User: The target is a predicted methyltransferase containing a TPR repeat, from Eubacteriales, and the binder is an antibody Fv.
Target sequence: MLDMYLVEKEYKRNIKEAISNLKKNNFEVALDYIHKAMFRNDSSGEVHNLLGIYYEKKGDLNMAGKHYRAAWDLEPTFKAPMNNLQRITSYNYTRTEKYIEYGENFCRELINLDTRKLCINLQLK
Starting Fv, HC followed by LC: VH: EVQLQESGAELMKPGASVKISCKATGYIFTKYYMEWIKQRPGHSLEWIGEIYAGDGQAYYNEKVKGKVTFTADASSNTAYMQLSSLTSEDSAVYYCARVSSLGVYWGQGTTLTVSS VL: DIELTQSPATLSVTPGDSVSLSCRASQSVSNSLHWYQQKSHESPRLLIKYARQRMSGIPSRFSGSGSGTDFTLSINSVETEDFGVYFCQQMDDDPSTFGGGTKLDIK

A model of the two together, with the target as the first chain:
């Protein structure tokens, strides 16, 4: 039985690595980290947003839109996938890295007795 | 009861390398992170990084990248921290700590003195 | 890195006084904020985990409160054994960080 601290730490690290590799267009490595993050929480808004970005960068806007919509449905307070969905469905869409929202610094509540939040924190440049 | 026993004090010259050990008892060593923390005299505590004893995966504070290496030996329940290219800025007390959702247990500390 | 600012730097009190020690984070750390006591030449002792959960064996005069960015350690009726330095630590994001400490001195 893994300790809850370890489980949360591994999830955050896998998400951060997935983001880093997506930004570098290391798609095989990024997908590997996305799948590792999914292993413990496959209903995650963060994971589906990153899958959306993965497909968008590979040129599959249909699959990108499905994942962005899934992320929004799973976690309505997570704005990044909605913003990404609106962007890829815009009539003036361009695949521009600076407009992709990776969901950095998003926090969501954990279901526990201590009212804990899970935060994905990266240094923004 | 969880106990962490660190190796003894070290007196080193600049440029040398040192390896500090942390022997763990009272829990399943391979199921927890072991963290390493530095405390310089008159300063607060500084997280150096951690290693998961189960698979040897280590994570380092960016400020110490290239200076520090963590290892863990499951057969002896011992974690190690190696510091290289020592300078006077490395003079500090170094703690190992076992971290879990149930709490944090600390070693007694290893004093490292680097002087020319 | 998440910066933790502890205040005051030093408190001088008489045994029996009640005190509050502050720890402020530069961004939310949820409840992943822990309080330690450190006496001279000793390793830190965990008092409070997850902002409010007192560790077994810690006297009830110690309590923690807060969440997000503002946290408080309270000591009701300070005893002579309580003098030392108190640190907060966040473990919400890498690198884990510590506050600068509050020294609790006898007046």
């Amino acid at each position: 039985m893994l300790d809850m601290y370890l489980v949360e730490k591994e999830y955050k690290r896998n998400i951060k690595e997935a983001i880093s590799n997506l930004k570098k267009n290391n798609f095989e490595v990024a997908l590997d980290y996305i799948h590792k993050a999914m292993f413990r929480n496959d209903s995650s808004g963060e994971v589906h947003n990153l899958l959306g970005i993965y497909y968008e960068k590979k040129g599959d806007l249909n699959m990108a839109g499905k994942h962005y919509r899934a992320a929004w449905d799973l976690e309505p307070t997570f704005k990044a996938p909605m913003n990404n969905l609106q962007r890829i469905t815009s009539y003036n869409y361009t695949r521009t890295e600076k407009y992709i929202e990776y969901g950095e610094n998003f926090c969501r509540e954990l279901i526990n007795l201590d009212t804990r939040k899970l935060c994905i924190n990266l240094q923004l440049k | 009861e969880v106990q962490l026993q660190e190796s003894g004090a070290e007196l080193m010259k600049p440029g040398a390398s040192v390896k500090i050990s942390c022997k763990a008892t009272g829990y399943i060593f391979t199921k927890y992170y072991m963290e390493w923390i530095k405390q310089r005299p008159g300063h607060s505590l500084e997280w150096i990084g951690e290693i998961y004893a189960g698979d040897g995966q280590a994570y380092y504070n960016e400020k110490v990248k290239g200076k520090v290496t963590f290892t863990a030996d499951a057969s002896s329940n011992t974690a190690y921290m190696q510091l290289s290219s020592l300078t006077s800025e490395d003079s500090a007390v170094y703690y190992c700590a076992r971290v879990s959702s149930l709490g944090v247990y600390w070693g007694q500390g290893t004093t490292l003195t680097v002087s020319s | 890195d998440i910066e933790l600012t502890q205040s005051p730097a030093t408190l001088s009190v008489t045994p029996g006084d009640s005190v509050s020690l502050s720890c402020r984070a530069s961004q939310s750390v949820s409840n992943s904020l822990h309080w330690y006591q450190q006496k001279s030449h000793e390793s830190p002792r965990l008092l409070i985990k997850y902002a409010r959960q007192r560790m077994s064996g810690i006297p009830s005069r110690f309590s923690g409160s807060g969440s997000g960015t503002d946290f408080t350690l309270s000591i009701n009726s300070v005893e002579t054994e309580d003098f030392g330095v108190y640190f907060c630590q966040q473990m919400d994001d890498d690198p884990s960080t510590f506050g600068g400490g509050t020294k609790l001195d006898i007046k």
Where does the Fv sit, and how far can I trust what follows?

Model: Nothing here is measured: a structure prediction model supplies each pose, and its scoring of the interface decides how each change is judged. Residues are numbered sequentially along each chain.

The modelled site is mainly the target's first helix, from Met4 to Glu17, plus Asp3 and a stretch near the other end, including Thr115, Arg116, Lys117 and Asn121. It is rich in positive charge. HC Glu50 forms salt bridges with target Lys9 and Arg13, while LC Asp92, Asp93 and Asp94 pair with Lys12, Lys16, and Lys9 plus Arg13. HC Tyr33 and Tyr52 rest on Leu6, HC Val99 and LC Met91 meet Tyr5, HC Ser101 hydrogen-bonds to Asp3, and LC Ser30, Asn31 and Tyr50 cover Lys117 and Arg116.

User: Take HC S100A in CDR-H3 with LC N31Q in CDR-L1 and LC Q53L in CDR-L2. What happens?

Model: This variant underperforms the starting design in silico, so the start remains the running best. LC Asn31 lies against target Arg116; Gln31 leaves it for a marginal touch on Thr115. LC Leu53 also only grazes Thr115, and HC Ala100 keeps the slight contacts Ser100 had with Asp3 and Tyr5. The longer Gln31 side chain may fit Arg116 less well, but three changes arrive together and none can be blamed alone.

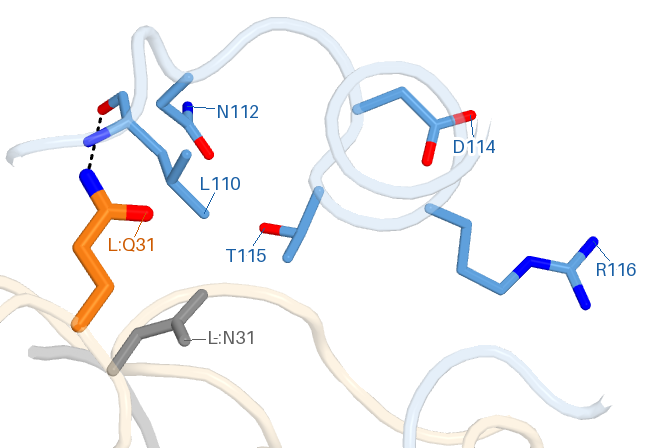
LC N31Q near target Thr115 and Arg116, with the old side chain in gray, the new one in orange and the target's residues in blue. These views use one predicted model apiece and draw its polar contacts as dashes; the description keeps to bonds found in a majority of the models.

User: What about three HC changes, K31Y in CDR-H1, Y59D in CDR-H2 and V99A in CDR-H3?

Model: Predicted affinity falls, and the start stays in place. HC Asp59 swaps Tyr59's contact with target Arg13 for a salt bridge, and Ala99 still reaches Tyr5, as Val99 did. Tyr31 adds little beyond a light touch on Met1. Elsewhere, HC Glu35 loses its hydrogen bond to Tyr5. One possible reason is that the smaller Ala99 covers Tyr5 less fully, though the trio can't be separated.

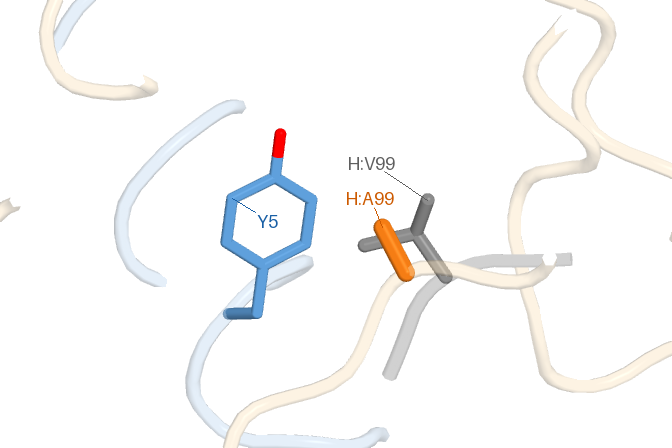
HC V99A beside target Tyr5.

User: Now a single change in CDR-H2, HC E50D. Does the shorter acid matter?

Model: It outperforms the starting design in silico and becomes the running best. HC Asp50 keeps both salt bridges, to target Lys9 and Arg13, and HC Glu35 gains one with Lys9. HC Tyr33 gives up its hydrogen bond to Arg13. The likely reason is that the shorter side chain keeps its charge while leaving Glu35 room to share Lys9.

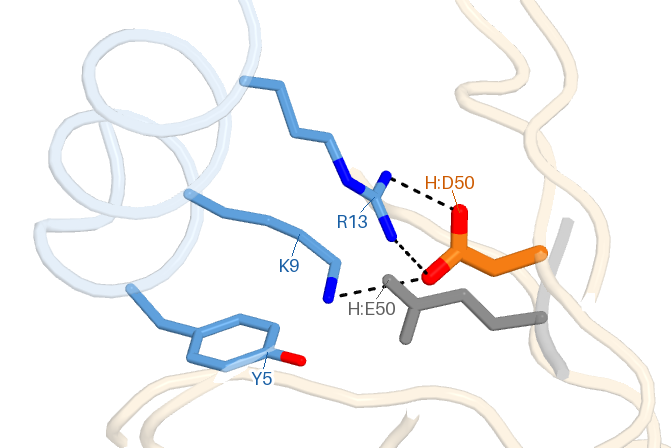
HC E50D with target Tyr5, Lys9 and Arg13.

User: On that background, try HC Y59E, HC S100N and LC Y50L.

Model: This variant is predicted to destabilize the complex, so it is dropped. HC Glu59 still lies against target Arg13 but now sits close to Glu17, a like charge. LC Leu50 loses the contact Tyr50 made with Arg116, while HC Asn100 touches Asp3 and Tyr5 as slightly as Ser100 did. The whole pose also shifts, and LC Asn31 comes away from Arg116. Repulsion from Glu17 may contribute, but the changes are not isolated.

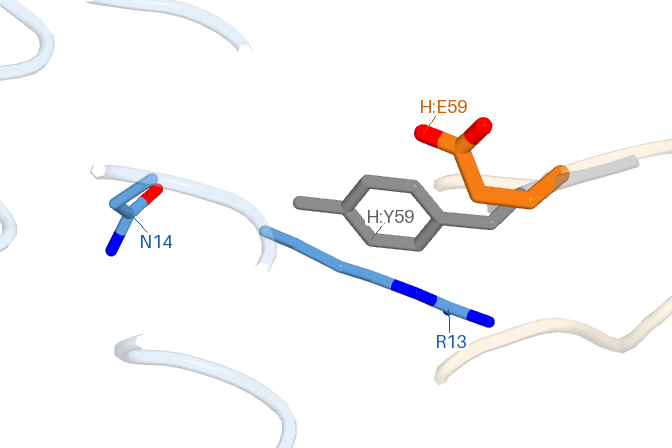
HC Y59E near target Arg13.

User: And HC E35H, D50G and S100T together?

Model: Predicted affinity falls sharply, and the running best stands. Before the changes, HC Glu35 and Asp50 both pair with target Lys9, and Asp50 also with Arg13; Ser100 has only slight contacts. Afterwards the model finds no placement it trusts, so no new contacts can be read. Removing two acids that face basic residues is a plausible cause, though the combination leaves it unproven.

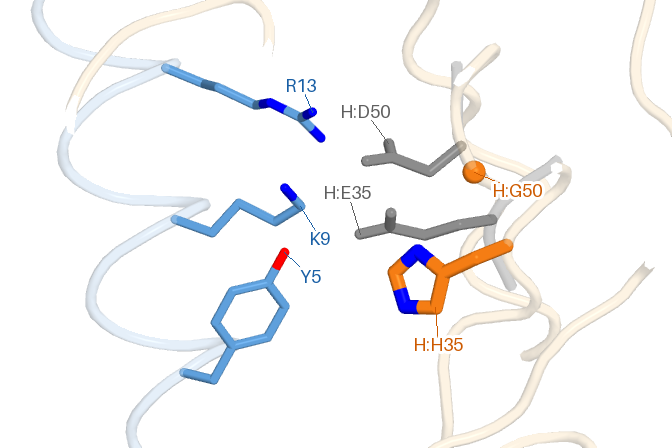
HC E35H and D50G, laid onto the earlier design's pose, near target Tyr5, Lys9 and Arg13.

User: What if HC Y52F and S101V are combined with LC Y50E?

Model: The variant underperforms the running best in silico and is not kept. HC Phe52 leaves target Leu6 and merely brushes Glu10. HC Val101 keeps the hydrogen bond from its backbone to Asp3 and rests against that residue, but its side chain can no longer hydrogen-bond. LC Glu50 has only a slight contact with Arg116. Losing the hydroxyl at HC 101 may hurt beside a charged Asp3, but again three changes are mixed.

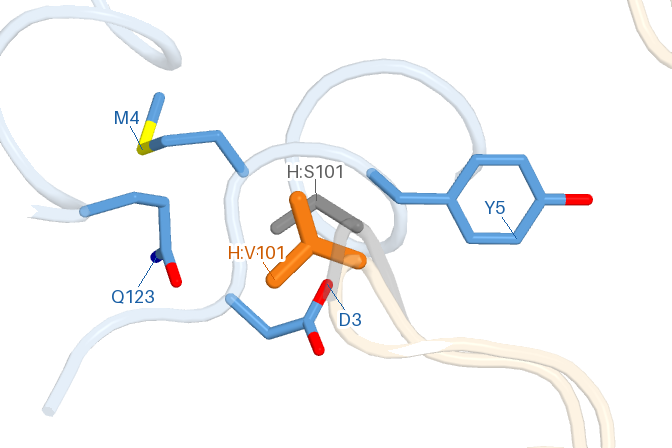
HC S101V beside target Asp3, Met4 and Tyr5.

User: One change in CDR-L3, then: LC D93E.

Model: Predicted affinity is essentially unchanged, and the running best is retained. LC Asp93 forms a salt bridge with target Lys16 and touches Asn121; Glu93 makes no steady contact with either. LC Asp94 also loses its pairing with Lys9. The contacts don't explain why the prediction holds level.

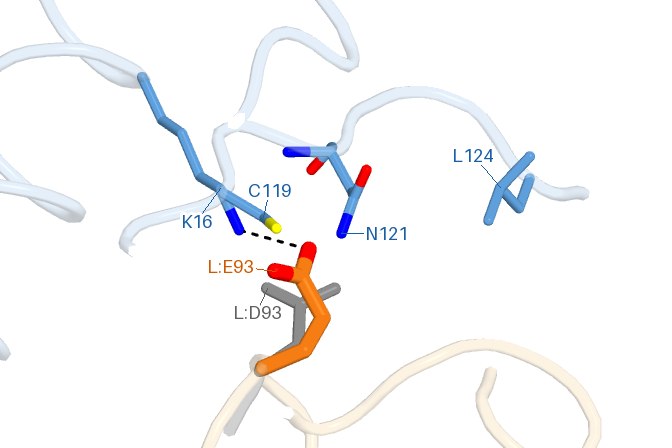
LC D93E near target Lys16 and Asn121.

User: HC S100N appeared earlier in a group. How does it do alone?

Model: It performs about level with the running best, which stays as it is. Asn100 has the same slight contacts with target Asp3 and Tyr5 as Ser100. HC Tyr33 gains contact with Glu10, while HC Tyr52 leaves Leu6 and LC Asp94 loses its salt bridge with Lys9. A residue at the margin of the interface probably has little leverage.

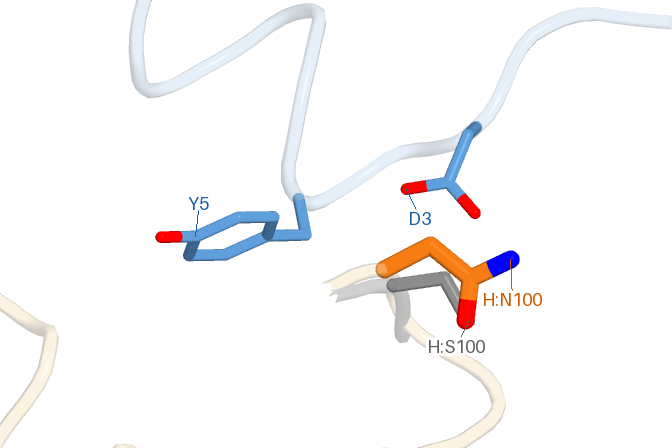
HC S100N beside target Asp3 and Tyr5.

User: And HC V99I, a larger aliphatic residue in CDR-H3?

Model: No real change in predicted affinity, so it is not carried forward. Ile99 covers target Tyr5 much as Val99 did, probably because both are greasy and similar in shape. Around it, HC Tyr32 gains Leu6 and HC Tyr33 gains Glu10, while HC Glu35 loses its hydrogen bond to Tyr5 and LC Asp94 its pairing with Lys9.

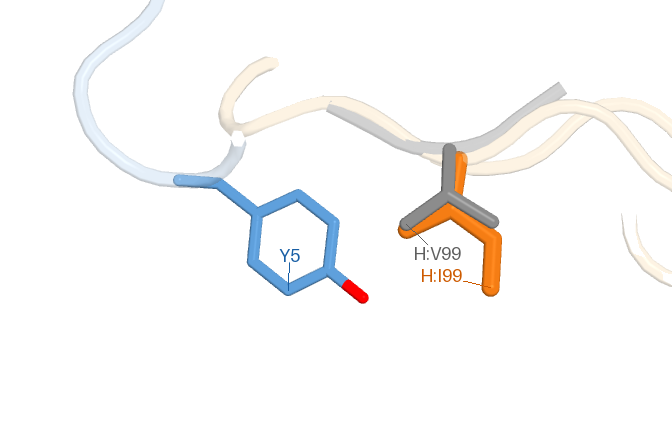
HC V99I against target Tyr5.

User: Next, HC D50P with two CDR-L1 changes, LC S30R and N31G.

Model: This one is predicted to destabilize the complex strongly, and the running best stays. HC Asp50 pairs with target Lys9 and Arg13, LC Ser30 hydrogen-bonds to the backbone of Lys117, and LC Asn31 holds Arg116. With the changes, the model offers no credible pose to compare. Swapping an acid for proline and placing arginine near Arg116 and Lys117 both look unfavorable on charge, but their shares are unknown.

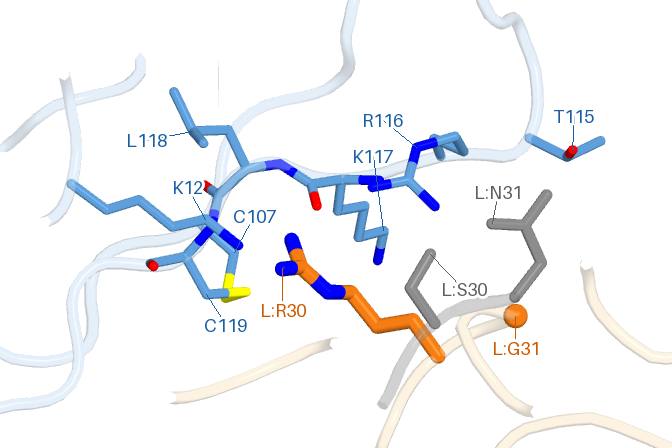
LC S30R and N31G, laid onto the earlier design's pose, near target Arg116 and Lys117.

User: Now HC Y52L and S101T with LC S96L.

Model: The variant outperforms the running best in silico and replaces it. HC Thr101 keeps both hydrogen bonds to target Asp3 and adds contact with Asp3, Met4 and Tyr5. HC Leu52 gives up Leu6 for a slight touch on Glu10, and LC Leu96 just reaches Tyr5. HC Tyr33 now hydrogen-bonds to Glu10, though LC Tyr50 loosens from Arg116. Threonine's extra methyl group may help by adding greasy surface without losing the hydroxyl; the three changes remain unseparated.

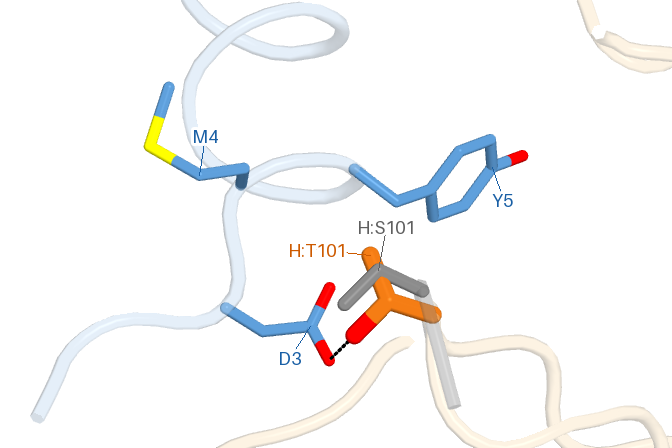
HC S101T with target Asp3, Met4 and Tyr5.

User: From there, three LC changes: Y50Q, M91F and L96I.

Model: Predicted affinity falls, so they are set aside. LC Phe91 still covers target Tyr5 and Ile96 still grazes it, but Gln50 loses Tyr50's faint contacts with Tyr5 and Arg116. LC Ser30 also lets go of Arg116 and the Lys117 backbone. Weaker cover of the Arg116 end may be the reason, with no single change identified.

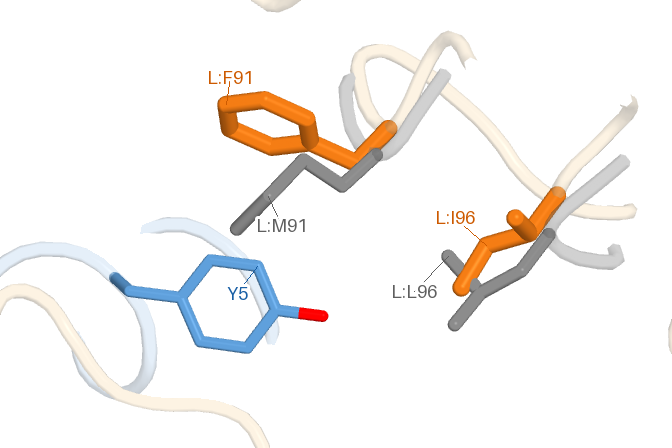
LC M91F and L96I around target Tyr5.

User: How about HC Y32M and L52T with LC L96Q?

Model: It underperforms the running best in silico, which is kept. LC Gln96 gains a hydrogen bond to target Tyr5, yet HC Met32 has a weaker hold on Leu6 than Tyr32, and HC Thr52 loses the slight touch on Glu10. HC Tyr33 loses Glu10 altogether. The new hydrogen bond perhaps doesn't repay those losses, but the changes can't be told apart.

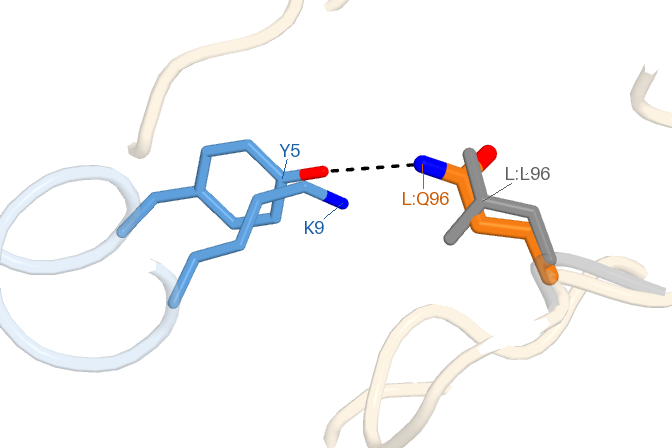
LC L96Q near target Tyr5 and Lys9.

User: And HC L52F by itself?

Model: Predicted affinity stays about where it was, so Leu52 remains. Phe52 touches target Glu10 as lightly as Leu52 did. HC Thr101 trades its contacts with Asp3, Met4 and Tyr5 for a side-chain hydrogen bond to the backbone of Tyr5. Both residues at 52 are greasy and peripheral, which may be why the swap matters little.

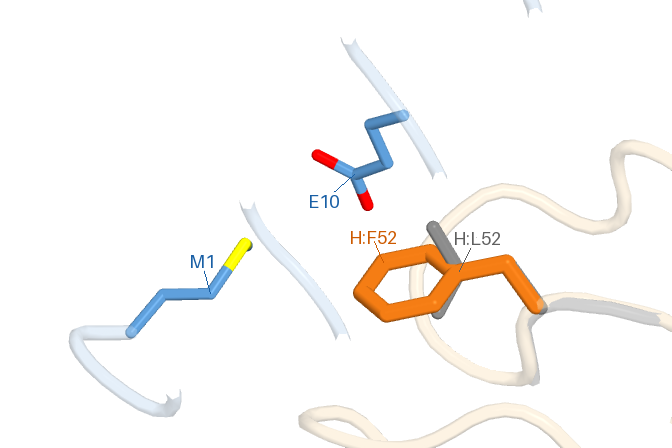
HC L52F near target Met1 and Glu10.

User: Which design ends up best overall?

Model: The one carrying HC E50D, Y52L and S101T with LC S96L. It is predicted to bind far better than the start, with moderate confidence in the interface.
Final Fv, HC followed by LC: VH: EVQLQESGAELMKPGASVKISCKATGYIFTKYYMEWIKQRPGHSLEWIGDILAGDGQAYYNEKVKGKVTFTADASSNTAYMQLSSLTSEDSAVYYCARVSTLGVYWGQGTTLTVSS VL: DIELTQSPATLSVTPGDSVSLSCRASQSVSNSLHWYQQKSHESPRLLIKYARQRMSGIPSRFSGSGSGTDFTLSINSVETEDFGVYFCQQMDDDPLTFGGGTKLDIK

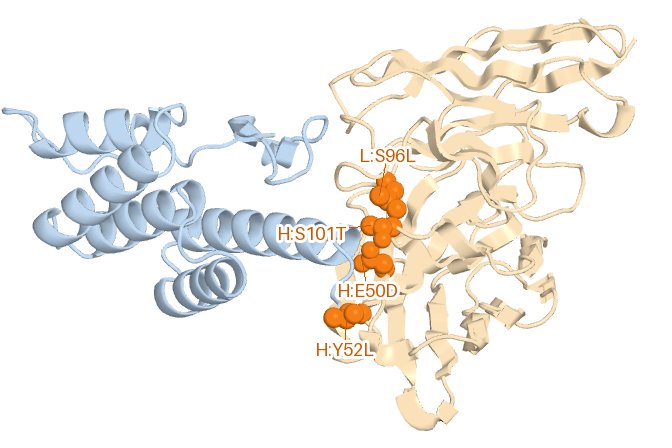
The whole final complex, with the target in pale blue, the binder in pale orange and the side chains that differ from the start as orange spheres.

User: So what does this target want from a binder?

Model: The predictions favor acids facing its basic helix. At HC 50, aspartate beats glutamate in a direct comparison, while glycine and proline appear only in groups that fare far worse. HC Glu35 supports it at Lys9. LC Asp92 and Asp94 pair with Lys12 and Arg13 but are never varied; LC 93 tolerates glutamate.

Acid is not a cure-all: at HC 59, aspartate and glutamate both sit in losing groups, so tyrosine against Arg13 is the safer choice. Tyr5 favors greasy neighbors, with valine or isoleucine equally good at HC 99 and methionine serving at LC 91. At HC 101, a side chain with both a hydroxyl and a methyl looks best beside Asp3, though threonine's benefit is not isolated. HC Tyr33 reaches Leu6, Lys9 and Glu10. HC 52 accepts leucine or phenylalanine.

Around Arg116 and Lys117, keep small polar residues at LC 30 and 31, and avoid adding positive charge there. That last advice is tentative, since those changes are only tested in groups.